The target is an oxidoreductase from Enterobacteriaceae.

Target sequence: MIRFSVIGTNWITRQFVDAAHETGKFRLTAVYSRSLEQAQSFANDYPVEHLFTSLEAMAQSDAIEAVYIASPNSLHFSQTQLFLQHKKHVMCEKPLASNLTEVDAAIACARDNQQVLFEAFKNCQPA

Starting nanobody, numbered sequentially along the chain: QVQLVETGGGLVQAGGSLRLSCATSGFISRIRLSGWYRQAPGKERELVASILDSGSTNYADSVKGRFTISRDNAKNTISLEMNSLKPDDTAVYYCNIAEGYGYYTLNWGQGTQVTVSS

Backbone model:
């Protein structure tokens, strides 16, 4: 069971978490938000043990092995790099980055840290 | 390690009132977020009310206007005043705190049973 966190507390994130739980292979263990109250509100619907208002603390934490990133597009690249550098697997909503140089850097970072990088579609896929 | 103990649960008739209290072993004034959750048999745990160190509160829609959360820093307690109780409020009620800075671990009490008879 892979323990994962989320960045972004929107409806897309809820769809991702519900789908991940249905596989029986992933468990949501942590939620990040700039607002502690918003993190708790999102976490209320799931058996989450940890909340974060610091991305650096979450990236360093043993509470997770992977992160799902559904923040605003401009933050995807930097957040992807942060978590890959701390040896976390990254699942990032499209677009992963704003230009090819950044995409190449993210792929190299994943390879150099032996982590999985996946660029996710926004909507749930049919069964 | 902060310990949490809930009291004040019991059996009450519909329309009645209860006051739940949560005693903490730590200084509640240092805790940014605390609250009350409930879990009915066969259902998922749900937020009932939360309170920030600023005094800002959040309530589930199902309890707005009937329940009031408060904290008393001097007594290190978090309280839930429950009025106009309904059979649907029957559940085990848990208090919790989010302990930490930047990284918060949720700490839970053992729970107290509230039963509302029709």
């Amino acid at each position: 069971m892979i323990r994962f966190s989320v960045i972004g507390t929107n409806w897309i994130t809820r769809q991702f978490v519900d789908a991940a739980h249905e596989t029986g292979k992933f468990r949501l263990t942590a939620v990040y938000s700039r607002s502690l109250e918003q993190a708790q509100s999102f976490a209320n619907d799931y058996p989450v043990e940890h909340l974060f208002t610091s991305l650096e603390a979450m990236a360093q934490s043993d509470a997770i092995e992977a992160v799902y990133i559904a923040s605003p597009n401009s933050l995807h690249f930097s957040q992807t790099q942060l978590f890959l550098q701390h040896k976390k697997h990254v699942m990032c909503e499209k677009p992963l980055a704003s230009n090819l140089t950044e995409v190449d850097a993210a792929i190299a970072c994943a390879r150099d840290n032996q982590q999985v990088l996946f660029e996710a579609f926004k909507n749930c896929q049919p069964a | 390690q902060v310990q949490l103990v809930e009291t004040g649960g019991g059996l009450v008739q519909a329309g009645g009132s209860l006051r739940l209290s949560c005693a903490t072993s730590g200084f509640i004034s240092r805790i940014r977020l605390s609250g009350w959750y409930r879990q009915a048999p066969g259902k998922e745990r749900e937020l009932v009310a939360s309170i920030l160190d600023s005094g800002s509160t959040n309530y589930a829609d199902s309890v707005k206007g009937r329940f009031t959360i408060s904290r008393d820093n001097a007594k290190n307690t978090i309280s839930l005043e429950m009025n106009s109780l309904k059979p649907d409020d029957t559940a085990v009620y848990y208090c919790n705190i989010a302990e930490g800075y930047g990284y918060y671990t949720l700490n839970w009490g053992q729970g107290t049973q509230v039963t509302v008879s029709s």

All structures and binding effects described here are computed predictions; none comes from a measurement.

## Mutant 1: positions 52 and 105

The first mutant pairs Leu52→Asn in CDR2 with Thr105→Asn in CDR3. Leu52 rests against target Glu37, while Thr105 only grazes target Glu49 and His50. The pair is predicted to be a large loss for binding, and no reliable complex emerges. Losing leucine's nonpolar surface may be the cause, but this mutant cannot separate the two replacements.

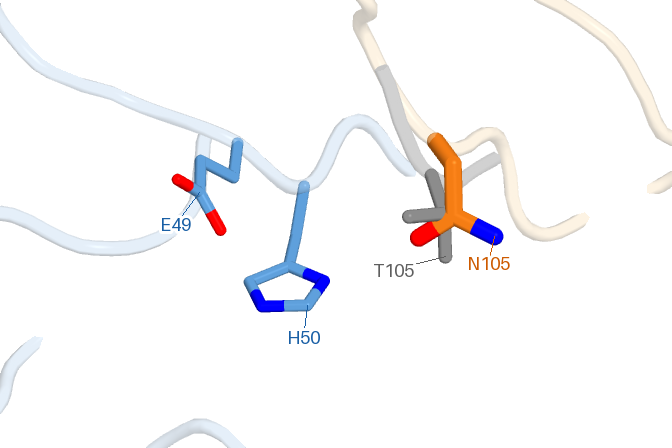
Thr105→Asn beside target Glu49 and His50, with the old side chain gray, the new one orange and target residues blue. Throughout, dashed lines are the polar contacts of just the one model drawn; the discussion ignores those that don't recur across predictions.

## Mutant 2: positions 32 and 52

Arg32→Phe alters a CDR1 residue lying against target Leu36, and Leu52→His alters the contact with target Glu37. Relative to the parent, still the starting design, the pair is predicted to strongly disfavor complex formation. The binder's placement becomes uncertain. Rigid rings may fit this target helix less well than the more flexible originals.

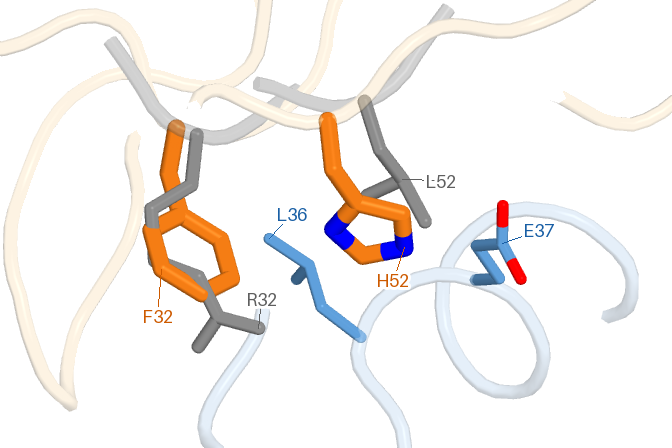
Arg32→Phe and Leu52→His beside target Leu36 and Glu37.

## Mutant 3: positions 33 and 102

Leu33→Tyr is combined with Gly102→Asp. Leu33 in CDR1 touches target Leu36 and Gln40, while Gly102 in CDR3 forms backbone hydrogen bonds with target Thr53 and Ser54. In this mutant, the binder's modelled hold is much weaker, and no dependable contacts can be read. Tyrosine may be too bulky against the helix, though its effect is not isolated.

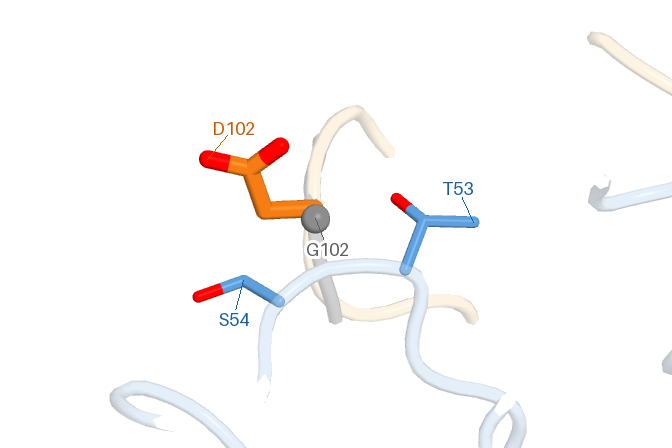
Gly102→Asp beside target Thr53 and Ser54.

## Mutant 4: positions 105 and 106

Thr105→Ser and Leu106→Ala shorten neighboring CDR3 side chains. Thr105 makes little contact, but Leu106 lies against target Glu49 and Leu51 and pairs with the Glu49 backbone. The combination appears highly detrimental to predicted binding, leaving no well-defined complex. Alanine can still form backbone bonds, so lost side-chain packing is a plausible explanation.

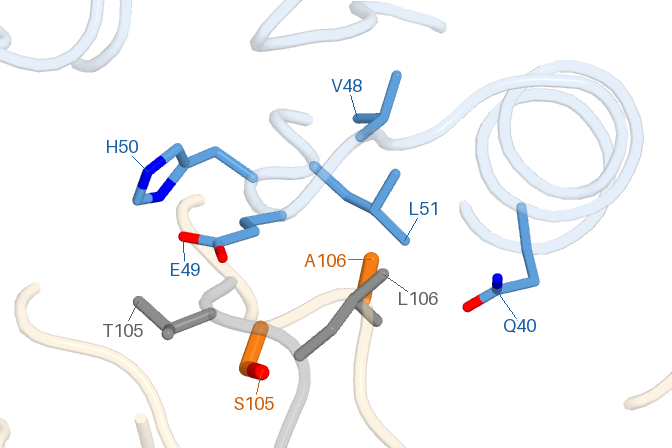
Thr105→Ser and Leu106→Ala near target Val48, Glu49, His50 and Leu51.

## Mutant 5: positions 52 and 106

Leu52→Lys and Leu106→Lys put positive charges where the leucines touch target Glu37 and, respectively, Glu49 and Leu51. The computed result is a large loss for binding, with no credible docking. A nearby glutamate does not guarantee a useful salt bridge: these sites probably reward nonpolar contact, including contact with glutamate's carbon chain.

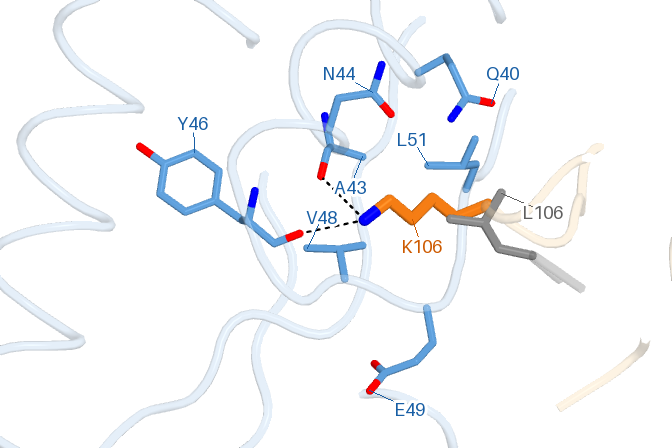
Leu106→Lys near target Gln40, Asn44, Val48, Glu49 and Leu51.

## Mutant 6: positions 50 and 103

Ser50→Ala accompanies Tyr103→Gln. Binder Ser50 in CDR2 just brushes target Glu37, whereas Tyr103 lies against target His50 and Phe52 and hydrogen-bonds to the histidine. Relative to the parent, the pair is expected to greatly disfavor complex formation. No trustworthy arrangement results, perhaps because glutamine cannot cover the target strand as an aromatic ring does.

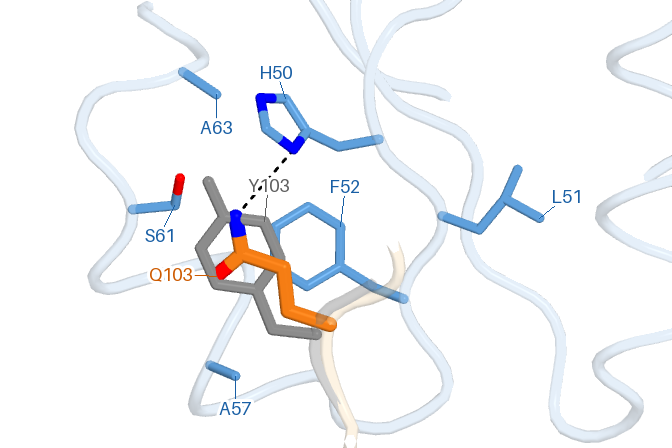
Tyr103→Gln near target His50, Leu51 and Phe52.

## Mutant 7: position 57

Thr57→Val exchanges a hydroxyl for a methyl group at a CDR2 position with no persistent target contact. In this mutant, the binder's predicted hold is stronger. Valine makes no persistent contact either, so the contacts do not explain the gain. The replacement is kept, and this mutant becomes the parent.

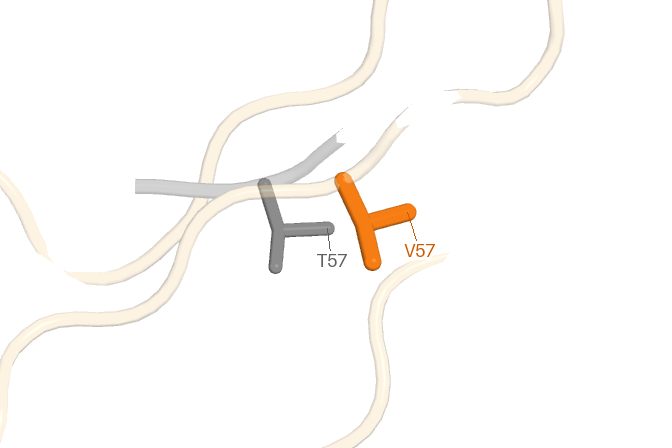
Thr57→Val, with no target residue close enough to be drawn.

## Mutant 8: position 104

Tyr104→Trp enlarges a CDR3 residue that touches target Leu36, Leu51 and Thr53, pairs with the Leu51 backbone and hydrogen-bonds to Thr53. The replacement appears severely detrimental to computed binding, and the binder can no longer be placed reliably. The space between the target's helix and strand may be too tight for tryptophan.

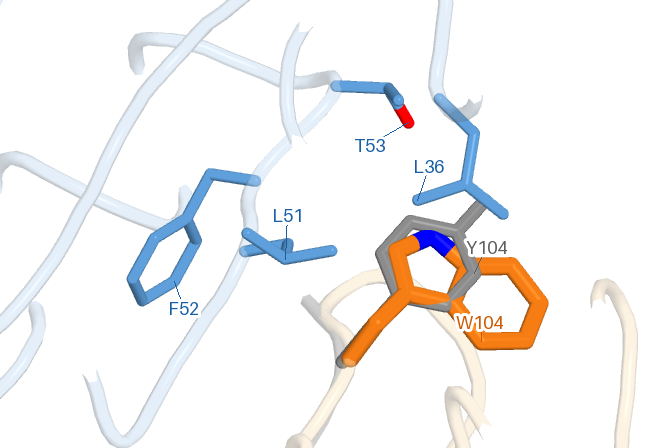
Tyr104→Trp among target Leu36, Leu51, Phe52 and Thr53.

## Mutant 9: positions 96 and 102

Asn96→Leu joins Gly102→Asp in CDR3. Asn96 hydrogen-bonds to target Gln40, and Gly102 to the backbone of target Thr53 and Ser54. Together they are a predicted gain for binding.

Leu96 now packs against Gln40. Asp102 keeps the backbone bond to Thr53, adds another hydrogen bond to it, and rests on Ser54 instead of bonding to it. Binder Thr105 also settles against target His50. Closer packing may explain the gain, although neither replacement can be credited alone. Both join Val57 in the new parent, and the acceptance of aspartate here points suspicion at Tyr33 in mutant 3.

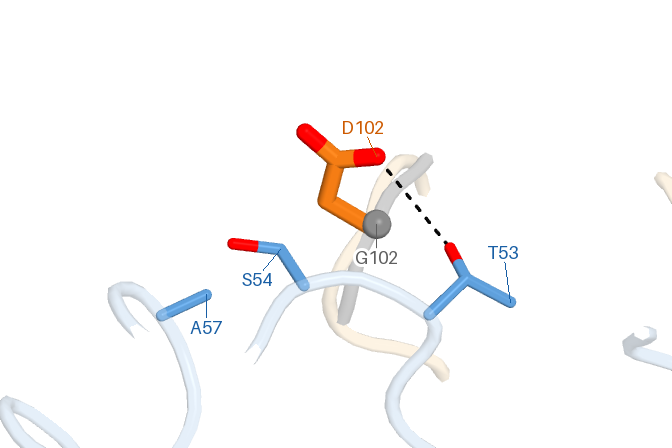
Gly102→Asp beside target Thr53, Ser54 and Ala57.

## Mutant 10: position 98

Ala98→Thr enlarges a CDR3 residue that has no lasting contact with the target. Relative to the parent, it is predicted to strongly disfavor complex formation. Thr98 reaches target Leu36, and at target His50, binder Tyr103 gains a hydrogen bond while Thr105 loses its packing. These shifts hardly explain so large a loss, though the branched side chain may disturb the loop.

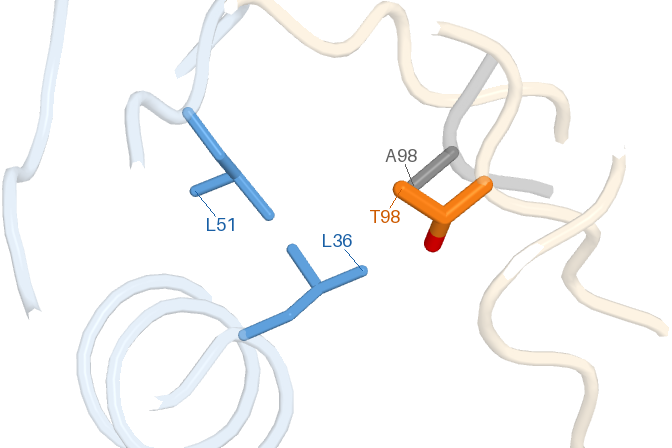
Ala98→Thr near target Leu36 and Leu51.

## Mutant 11: positions 102 and 104

Asp102→Asn is paired with Tyr104→Trp. Asp102 engages target Thr53 and Ser54, and Tyr104 spans target Leu36, Leu51 and Thr53. The modelled hold on the target is much weaker, with no convincing complex. Tryptophan alone was similarly damaging in mutant 8, so it probably suffices here, and the effect of asparagine remains unknown.

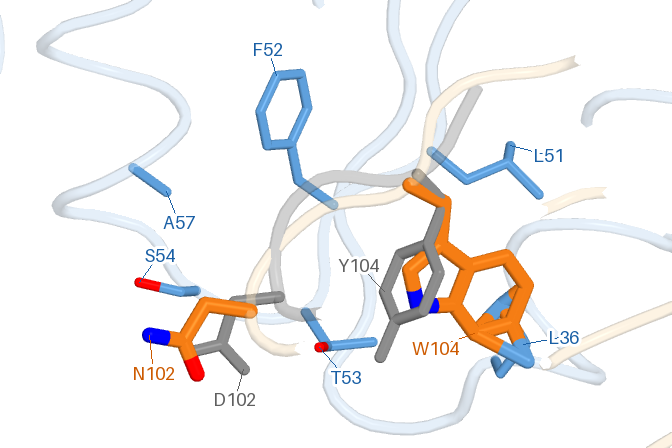
Asp102→Asn and Tyr104→Trp near target Leu36, Leu51, Thr53 and Ser54.

## Mutant 12: position 106

Leu106→His changes a residue that, in this parent, nestles against target Val48, Glu49 and Leu51 and bonds to the Glu49 backbone. It appears highly detrimental to predicted binding, and the interface is left unresolved. A polar ring probably suits this largely nonpolar patch poorly, consistent with the mutants carrying alanine or lysine here.

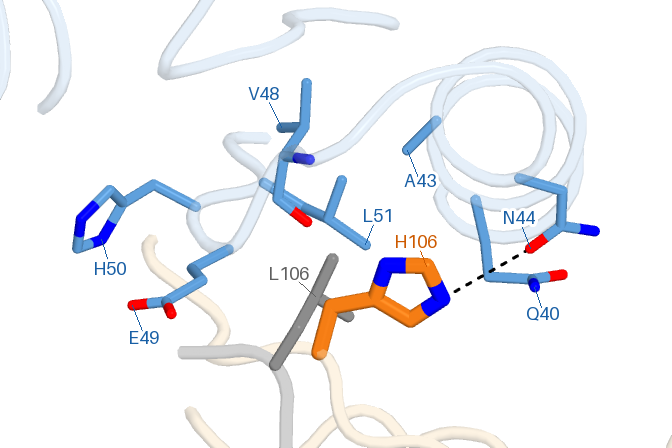
Leu106→His near target Val48, Glu49, His50 and Leu51.

## Mutant 13: position 105

Thr105→Asn now comes alone, in a parent whose threonine both touches and hydrogen-bonds to target His50. Predicted binding is essentially unchanged. Asn105 keeps the hydrogen bond without the packing, binder Tyr103 gains a bond to His50, and Asp102 loses one to target Thr53. These changes may offset each other, and they suggest that Leu52→Asn was the costlier part of mutant 1. The parent retains threonine.

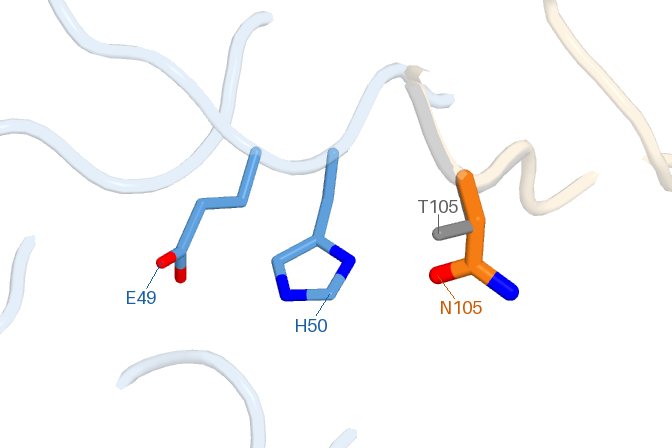
Thr105→Asn beside target Glu49 and His50.

## Mutant 14: position 104

Tyr104→His puts a smaller ring where tyrosine meets target Leu36, Leu51 and Thr53. Relative to the parent, it is computed to disfavor complex formation. His104 keeps both hydrogen bonds and touches both leucines, but its packing shifts from Thr53 to target Phe52. Binder Tyr101 gains a backbone hydrogen bond to Thr53 as Asp102 loses its additional bond there. Histidine probably fills the site less completely.

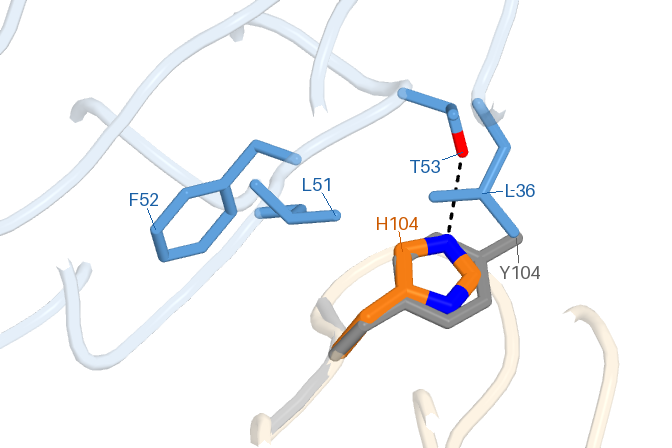
Tyr104→His among target Leu36, Leu51, Phe52 and Thr53.

## Mutant 15: position 33

Leu33→Ile moves the branch point of a side chain resting on target Leu36, Glu37 and Gln40. In this mutant, the binder's expected hold is far weaker. Ile33 no longer reaches Glu37, and framework Arg45 loses its hydrogen bonds to target Asn44, although binder Tyr37 gains one. Branching nearer the backbone may shift how the nanobody sits along the helix.

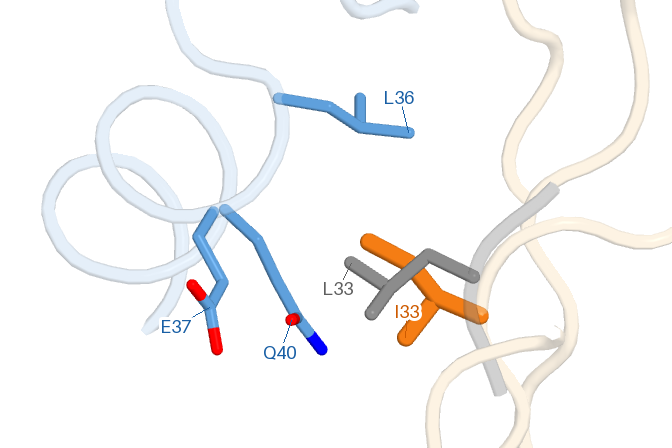
Leu33→Ile beside target Leu36, Glu37 and Gln40.

## Mutant 16: positions 96 and 104

Leu96→Tyr is combined with Tyr104→Phe. Leu96 touches target Gln40, while Tyr104 touches target Leu36, Leu51 and Thr53. The pair appears very detrimental to modelled binding. Both new rings keep those packing partners, but hydrogen bonds from binder positions 104 and 102 to Thr53 disappear, and Leu106 loses contact with target Val48. The missing hydroxyl, added bulk at position 96, or both may be responsible.

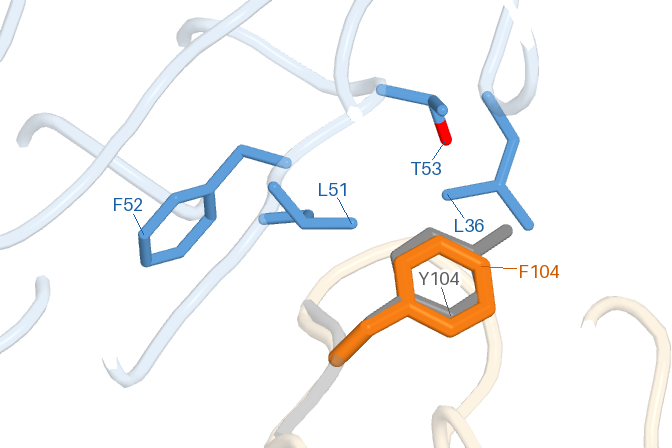
Tyr104→Phe among target Leu36, Leu51, Phe52 and Thr53.

## The resulting design

The best design is mutant 9, which carries Thr57→Val, Asn96→Leu and Gly102→Asp. It is predicted to bind far better than the starting nanobody, and its interface is modelled with confidence.

Final sequence: QVQLVETGGGLVQAGGSLRLSCATSGFISRIRLSGWYRQAPGKERELVASILDSGSVNYADSVKGRFTISRDNAKNTISLEMNSLKPDDTAVYYCLIAEGYDYYTLNWGQGTQVTVSS

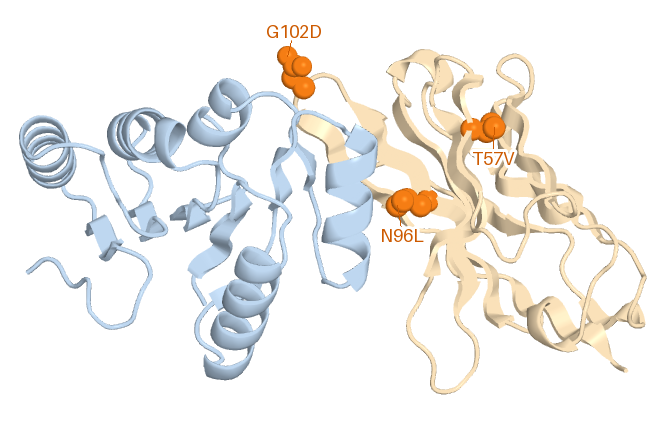
The final complex, with the target pale blue, the binder pale orange and side chains that differ from the start as orange spheres.

The predictions favor a binder whose CDR3 runs along the target from Glu49 to Thr53, secured by backbone hydrogen bonds from positions 102, 104 and 106. The preferred side chains are tyrosine at 104, bridging target Leu36, Leu51 and Thr53, and leucine at 106. An aromatic ring at 103 probably helps cover target His50 and Phe52, while 105 accepts threonine or asparagine.

Against the target helix, the predictions favor leucine at binder position 33 and probably at 52, with framework Tyr37 and Arg45 hydrogen-bonding to target Gln40 and Asn44. Binder Leu96 and Asp102 are favored as a pair, and Val57 helps without steady contact.

The replacements to avoid are tryptophan or histidine at 104, histidine and probably other polar or small residues at 106, and the β-branched Ile33 and Thr98. On this surface, side-chain shape seems to matter so much that even a conservative replacement can carry a large predicted cost.